Client: A lysine projects from a helix beside the N-terminal strand of my target, an archaeal DUF4258 domain-containing protein. How should a nanobody meet that surface?

Target: MIIVVIISEHAKEQLVKSGITENEVIEAIKNCEIIFEEIDPRFGTKKYSKLPLGTKSLIVVWFINKNNEEEVITAYWRRNRKWEK

Starting nanobody: QVQLQESGGGLVQPGGSLRLSCSASGSTSNIFYMGWYRQALGKQRELVANIYSDGTTRYIDSVKGRFTISRDNAKNMVYLQMNSLKPEDTAVYFCNALKLTRGSNTYVYSYWGQGTQVTVSS

A model of the two together, with the target as the first chain:
Amino acid sequence: MIIVVIISEHAKEQLVKSGITENEVIEAIKNCEIIFEEIDPRFGTKKYSKLPLGTKSLIVVWFINKNNEEEVITAYWRRNRKWEK
Amino acid sequence: QVQLQESGGGLVQPGGSLRLSCSASGSTSNIFYMGWYRQALGKQRELVANIYSDGTTRYIDSVKGRFTISRDNAKNMVYLQMNSLKPEDTAVYFCNALKLTRGSNTYVYSYWGQGTQVTVSS
């Protein structure tokens, strides 16, 4: 048994405000493509996973923490471009 | 803690069928999904199919129409019916379960079986 995803109390509160469920966030991290990565002084490599949901997608931003766990930074909705879907 | 045990792998000719079974035991409450992943020699492990607690299913495109995931909640069993098998389906198939705990933080735990070999001879 290994902890693979952490959603902090603060992150959970922000997800609720944005109408994003924890289930959607977990799905994006575990089963969806990482579409972008960037280096960040606080988080190391920030990873951006995309969960397509019809005409919009959920973008989840996360990183691998010091305990080798997938930790959520934030998530937000993005409208798909017309060549996406 | 959750323990997963696969069975049903084997050697089969192209076009044949196999049914994989996964038994789950232990503390099985709050499972987000159970499913099947596969890993071919020299390749990364990939999703095959998931079944969620609400009964919703998800499949990768290459197995749609050929594979069916199902669940028997009374027996804590998840099945993968694999029809029209192709050499490309040759891999070790792993049962996986994600379980959540919710408190101040939400933690997701991943559990894996030992895997069962499926070989489709050309």

Consultant: That is target K30, numbering each chain sequentially rather than by an antibody scheme. The binder's CDR3 initially pairs with the strand spanning target M1 to I7. All structures and effects here come from comparing computed models, not from measurement. Each round modifies the reference, our best design so far.

Client: Binder L100 rests on target I26, N105 on S8 and E9, Y107 on I3 and I6, and Y109 on M1 and I3. Would L100N+N105G+Y107V+Y109M lose grip?

Consultant: Yes, its predicted grip loosens sharply, and no reliable complex emerges. Shrinking both tyrosines may strip cover from the hydrophobic strand.

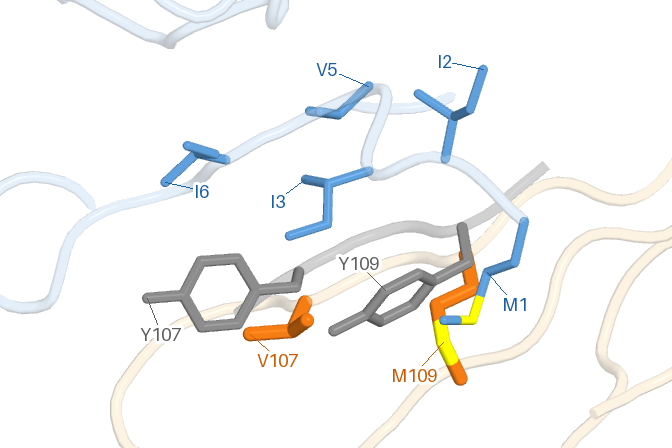
Y109M and Y107V overlaid on the reference pose near target M1, I3 and I6, with old side chains gray, new ones orange and target residues blue. The close-ups each come from a single predicted structure, whose polar contacts are dashed; the text follows the consensus of the predictions, so the two can differ.

Client: Does Y33L+L100S+N105P+V108R hurt or help? Binder Y33 grazes target K30 and N31, L100 and N105 sit as before, and V108 pairs with target V4 and V5 and touches I26.

Consultant: It hurts predicted binding badly, leaving no dependable pose. Arginine probably suits that greasy spot poorly.

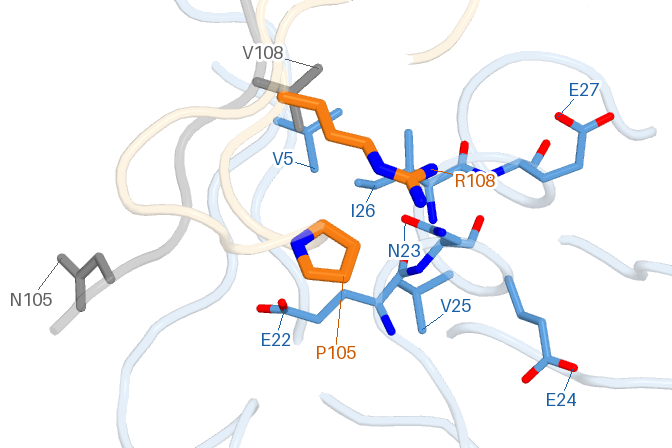
V108R and N105P overlaid on the reference pose near target V5, E22 and I26.

Client: How is binding affected by L98D+N105S+S110I? Binder L98 leans on target K30, N105 hydrogen-bonds to E9, and S110 pairs with I2 and touches V4.

Consultant: Positively, in the prediction, so this becomes the reference. Binder D98 forms a salt bridge with target K30, while S105 makes only light contact. Binder I110 pairs with target I3, shifting the strand register, and touches K30. Binder Y37 gains hydrogen bonds to target E27 and K30. Charge pairing and the shift may both contribute.

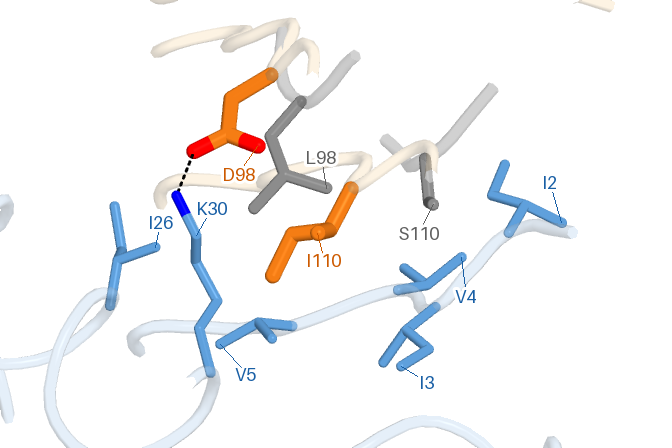
S110I and L98D near target I2, I3 and K30.

Client: Suppose Y33S+D98L+S104R+I110S is introduced. Binder Y33 now hydrogen-bonds to target E27, D98 bridges to K30, S104 touches E9, and I110 pairs with I3. What happens?

Consultant: Predicted binding weakens greatly. Binder R104 gains a backbone bond to target E9, but S33 loses contact, L98 merely brushes K30, and S110 slips back to V4. Binder Y37 loses its bonds too, so the previous gains appear undone.

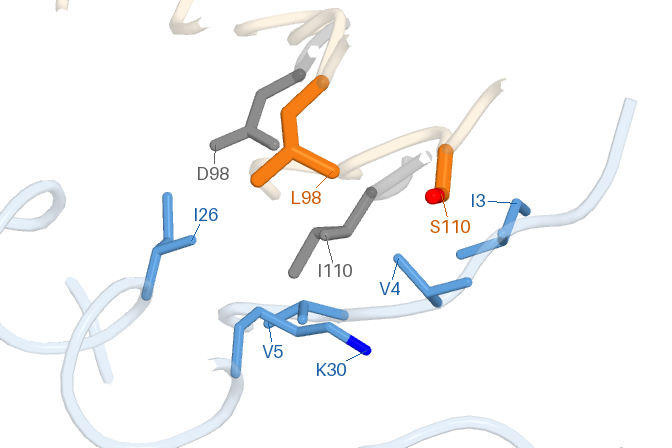
I110S and D98L near target I3, V4 and K30.

Client: Consider N96H+S105Q+T106P+V108L. Binder N96 hydrogen-bonds to target K30, S105 skims S8, T106 bonds to I7, K12 and E22, and V108 pairs with V5 beside I26. Does it raise, lower or preserve binding?

Consultant: It lowers predicted binding steeply, with no trustworthy pose. Proline lacks both threonine's hydroxyl and the backbone NH used in strand pairing, which may matter.

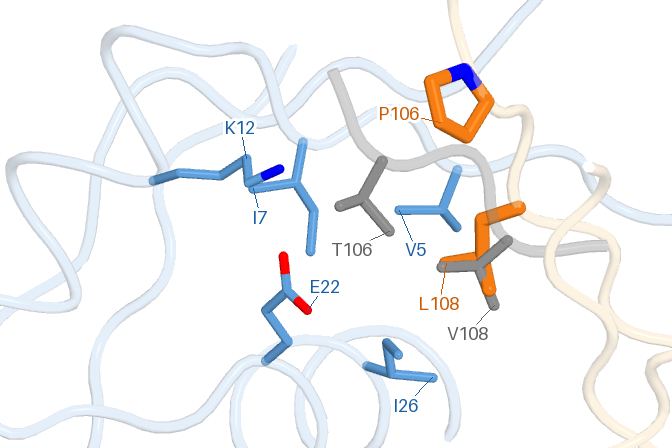
V108L and T106P overlaid on the reference pose near target V5, I7 and E22.

Client: Would S104R+Y109W+I110T lose grip? Binder S104 touches target E9, Y109 covers I2 and V4, and I110 packs against I3 and K30.

Consultant: Yes, the modelled grip loosens. Binder R104 bonds to target E9's backbone, but W109 moves to M1 and I3, and T110 pairs with I2. The starting register returns and binder Y37 leaves target E27 and K30, plausibly explaining the loss.

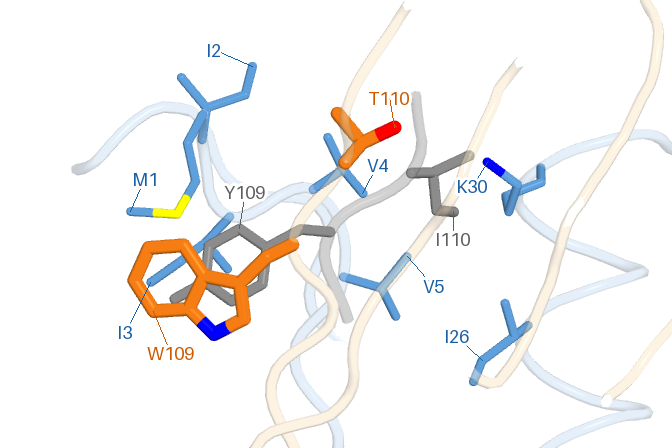
I110T and Y109W near target M1, I2 and I3.

Client: Does Y52I+G103Q+T106N+Y109L hurt or help? Binder Y52 hydrogen-bonds to target N23, G103 to K12, and T106 to I7, K12 and E22, while Y109 covers I2 and V4.

Consultant: It hurts severely in the model, which finds no convincing complex. Disturbing two partners of target K12 together could be responsible.

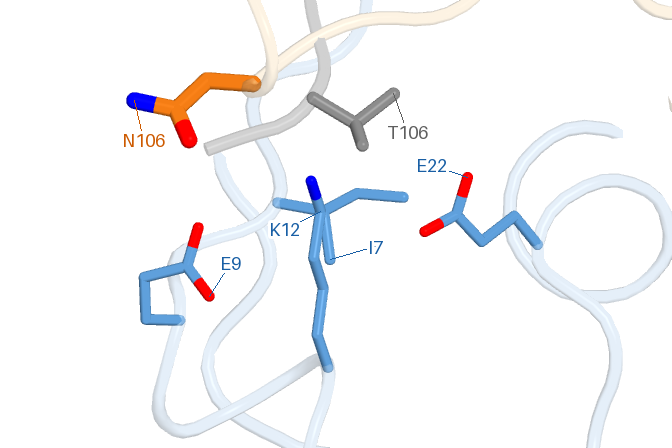
T106N near target I7, K12 and E22.

Client: How is binding affected by F32M+Y52V+T106S? Binder F32 grazes target N23, Y52 bonds to it, and T106 sits between K12 and E22.

Consultant: Very negatively, by prediction, and the pose is uncertain. Serine keeps the hydroxyl, so threonine's methyl may count, though the other substitutions could be to blame.

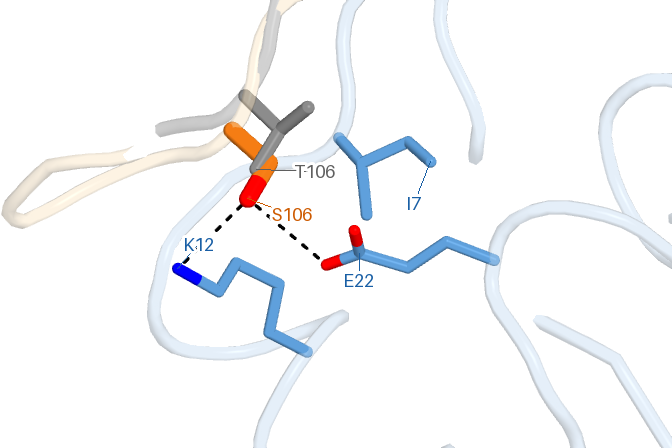
T106S near target I7, K12 and E22.

Client: Suppose we introduce S105D+Y107F+V108F+Y109N. Binder S105 skims target E9, Y107 touches I6, V108 touches I26, and Y109 covers I2 and V4.

Consultant: Binding is expected to weaken drastically, without a settled pose. Phenylalanine may crowd binder position 108, and asparagine offers little hydrophobic cover.

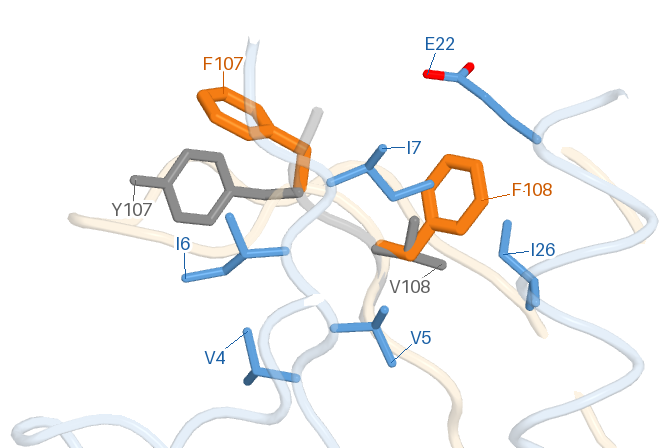
V108F and Y107F overlaid on the reference pose near target V5, I6 and I26.

Client: Consider F32L+T106E+Y107R. Binder F32 brushes target N23, T106 bonds to K12 and E22, and Y107 rests on I6. Which way does binding go?

Consultant: Far down, in the prediction, with no credible placement. Glutamate might attract target K12, but it would also face the negative E22.

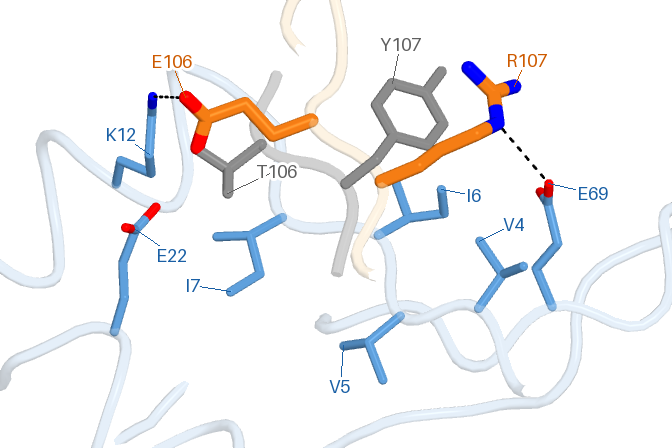
T106E and Y107R near target I6, K12 and E22.

Client: Would F32W+Y52P+V108A+I110V lose grip? Binder F32 and Y52 meet target N23, V108 meets V5 and I26, and I110 meets I3 and K30.

Consultant: No, its predicted grip stays about the same, and the reference stands. Binder W32 packs on target N23 while P52 loses contact. Binder A108 and V110 keep their predecessors' partners, suggesting that smaller side chains suffice while the backbone pairing holds.

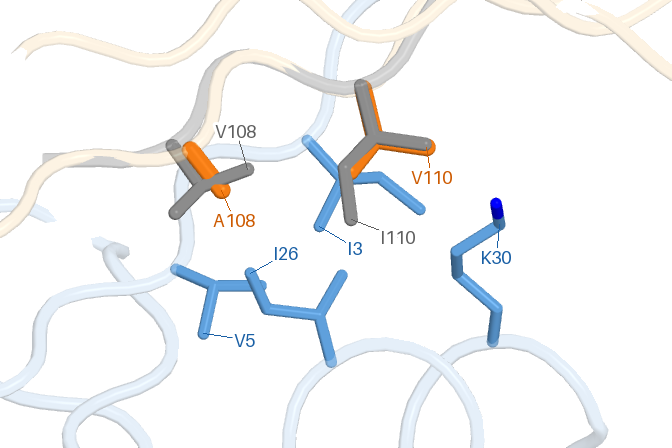
I110V and V108A near target I3, V5, I26 and K30.

Client: Does Y33S+G103S+T106D+I110F hurt or help? Binder Y33 bonds to target E27, G103 to K12, and T106 to K12 and E22, while I110 touches I3 and K30.

Consultant: It hurts predicted binding heavily, and no firm pose remains. Another acid beside target E22 is suspect, as is the bulk at binder 110.

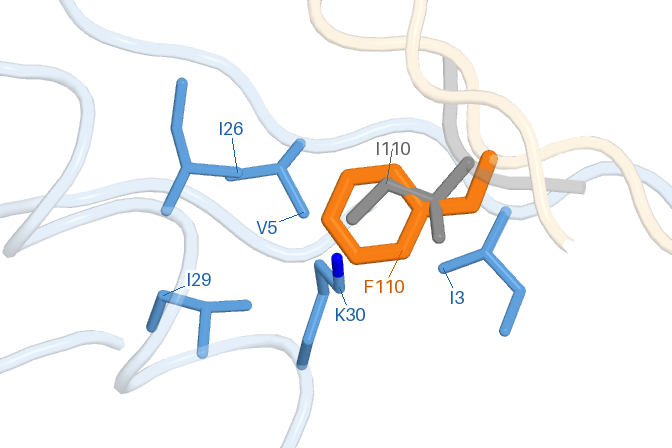
I110F near target I3, I26 and K30.

Client: How is binding affected by N50K+L100I+S104R+Y107I? Binder N50 and L100 lack steady contacts, S104 touches target E9, and Y107 touches I6.

Consultant: Positively, the model says, making this the reference. Binder K50 forms a salt bridge with target E27, despite lying near the positive K30, and R104 forms one with E9. Binder I107 still covers target I6, and I100 brushes I26. The bridges probably help, though R104 also appears in two weaker variants, where it makes no bridge.

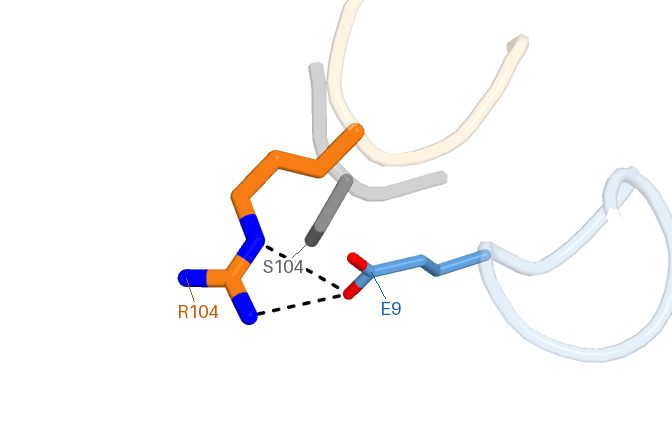
S104R beside target E9.

Client: Suppose D98W+I110Q+Y111F goes in. Binder D98 bridges to target K30, I110 packs on I3 and K30, and Y111 touches I2.

Consultant: Predicted binding falls a long way, with no reliable complex. Tryptophan removes the charge facing target K30, a likely cost.

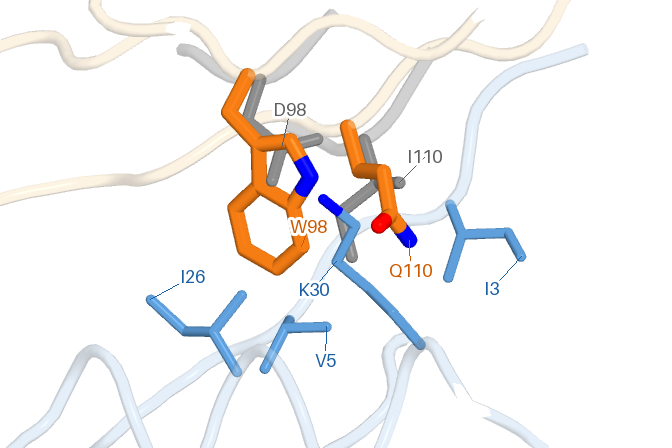
I110Q and D98W overlaid on the reference pose near target I3 and K30.

Client: Consider F32D+Y33S+T101E+I110S. Binder F32 and T101 have no steady partners, Y33 now grazes target I26 and K30, and I110 touches I3 and K30. Is binding raised, lowered or preserved?

Consultant: Raised, by prediction, and all four carry forward. Binder D32, S33 and E101 make no steady contact. Binder S110 keeps its pairing with target I3, so this register does not require isoleucine. Elsewhere, binder L47 gains a bond to target N31, V108 packs on V5, and W112 on I3. The substituted residues' own contacts don't explain the gain.

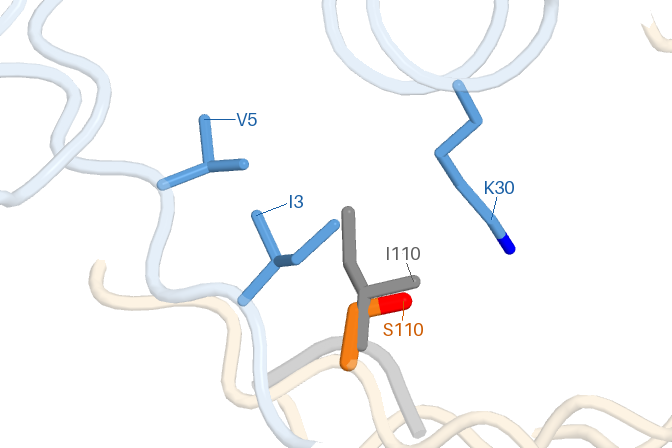
I110S near target I3, V5 and K30.

Client: Would K50N+T106S+I107F+Y111W lose grip? Binder K50 bridges to target E27, T106 bonds to I7, K12 and E22, I107 touches I6, and Y111 touches I2.

Consultant: Yes, the computed grip loosens greatly. Binder S106 keeps those bonds, and F107 and W111 keep their partners, but N50 loses contact. Binder Y52 and R58 take over target E27 from K50 and Y37, apparently a poor exchange.

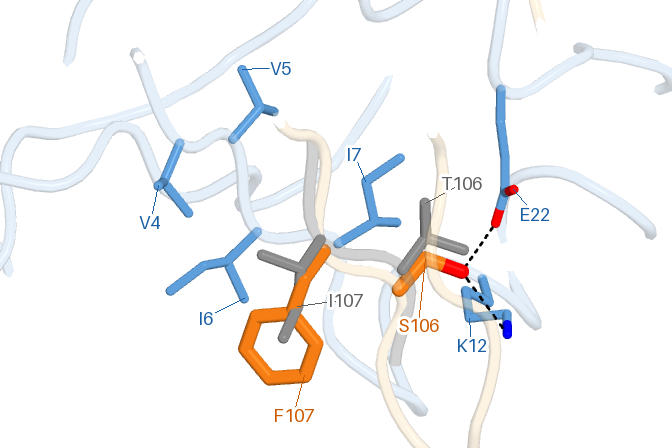
T106S and I107F near target I6, K12 and E22.

Client: Does K50R+I107V+Y111H hurt or help? The same three binder positions meet target E27, I6 and I2, respectively.

Consultant: It hurts predicted binding. Binder V107 and H111 hold their contacts, but R50 misses target E27 while staying near K30. It seems to keep the repulsion without the salt bridge.

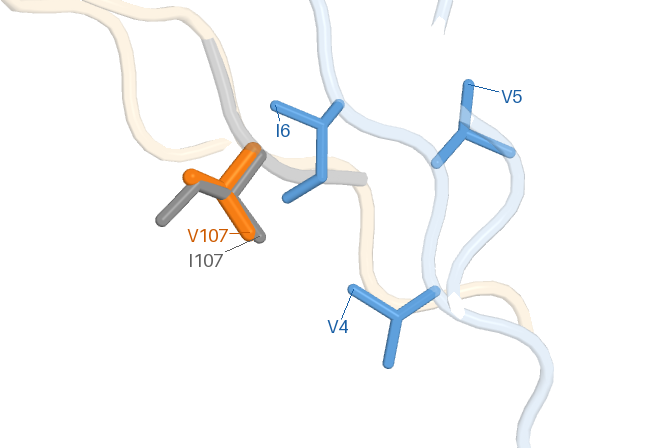
I107V near target V4, V5 and I6.

Client: How is binding affected by K50N+N96W+R104H+S105W? Binder K50 bridges to target E27, N96 bonds to K30, R104 bridges to E9, and S105 now bonds to E9's backbone.

Consultant: Very negatively, in the model. Both salt bridges vanish, and binder W96 only grazes target K30. Binder H104 bonds to target E9's backbone and W105 packs on I6 and S8, evidently too little compensation.

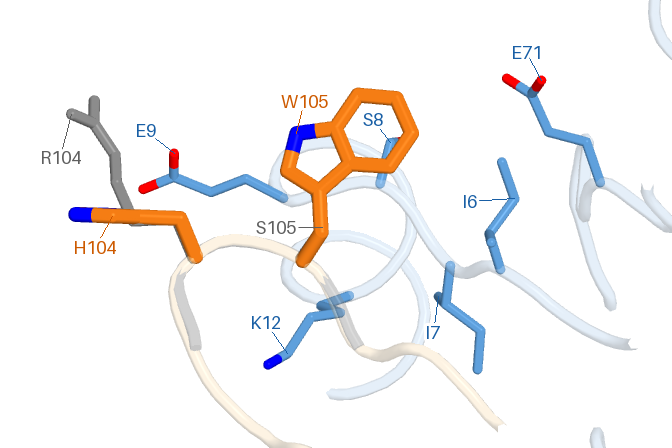
S105W and R104H near target I6, S8 and E9.

Client: Which design comes out best?

Consultant: The reference made with F32D+Y33S+T101E+I110S, which also carries L98D+N105S and N50K+L100I+S104R+Y107I. It has a confidently modelled interface and is predicted to bind far better than the start.

Final nanobody: QVQLQESGGGLVQPGGSLRLSCSASGSTSNIDSMGWYRQALGKQRELVAKIYSDGTTRYIDSVKGRFTISRDNAKNMVYLQMNSLKPEDTAVYFCNADKIERGRSTIVYSYWGQGTQVTVSS

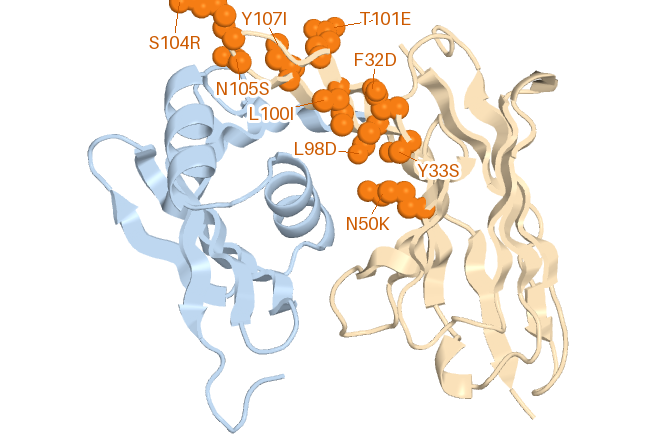
The final complex, with the target pale blue, the binder pale orange and side chains differing from the start as orange spheres.

Client: So what does this target want?

Consultant: The predictions favor a CDR3 that extends the target's sheet, with binder 106, 108, 110 and 112 pairing with target I7, V5, I3 and M1. They favor compact side chains at binder 108 and 110, and hydrophobic cover from 107, 109 and 111 over target I6, V4 and I2.

Around that strand, they favor matched polar partners: binder D98, N96 and Y37 for target K30, K50 and Y37 for E27, R104 for E9, R102 for E22, and T106 between K12 and E22.

They disfavor bulk at binder 108, slipping back to the starting register, and replacing T106, D98 or K50. Since substitutions always come in groups, each individual preference remains an inference.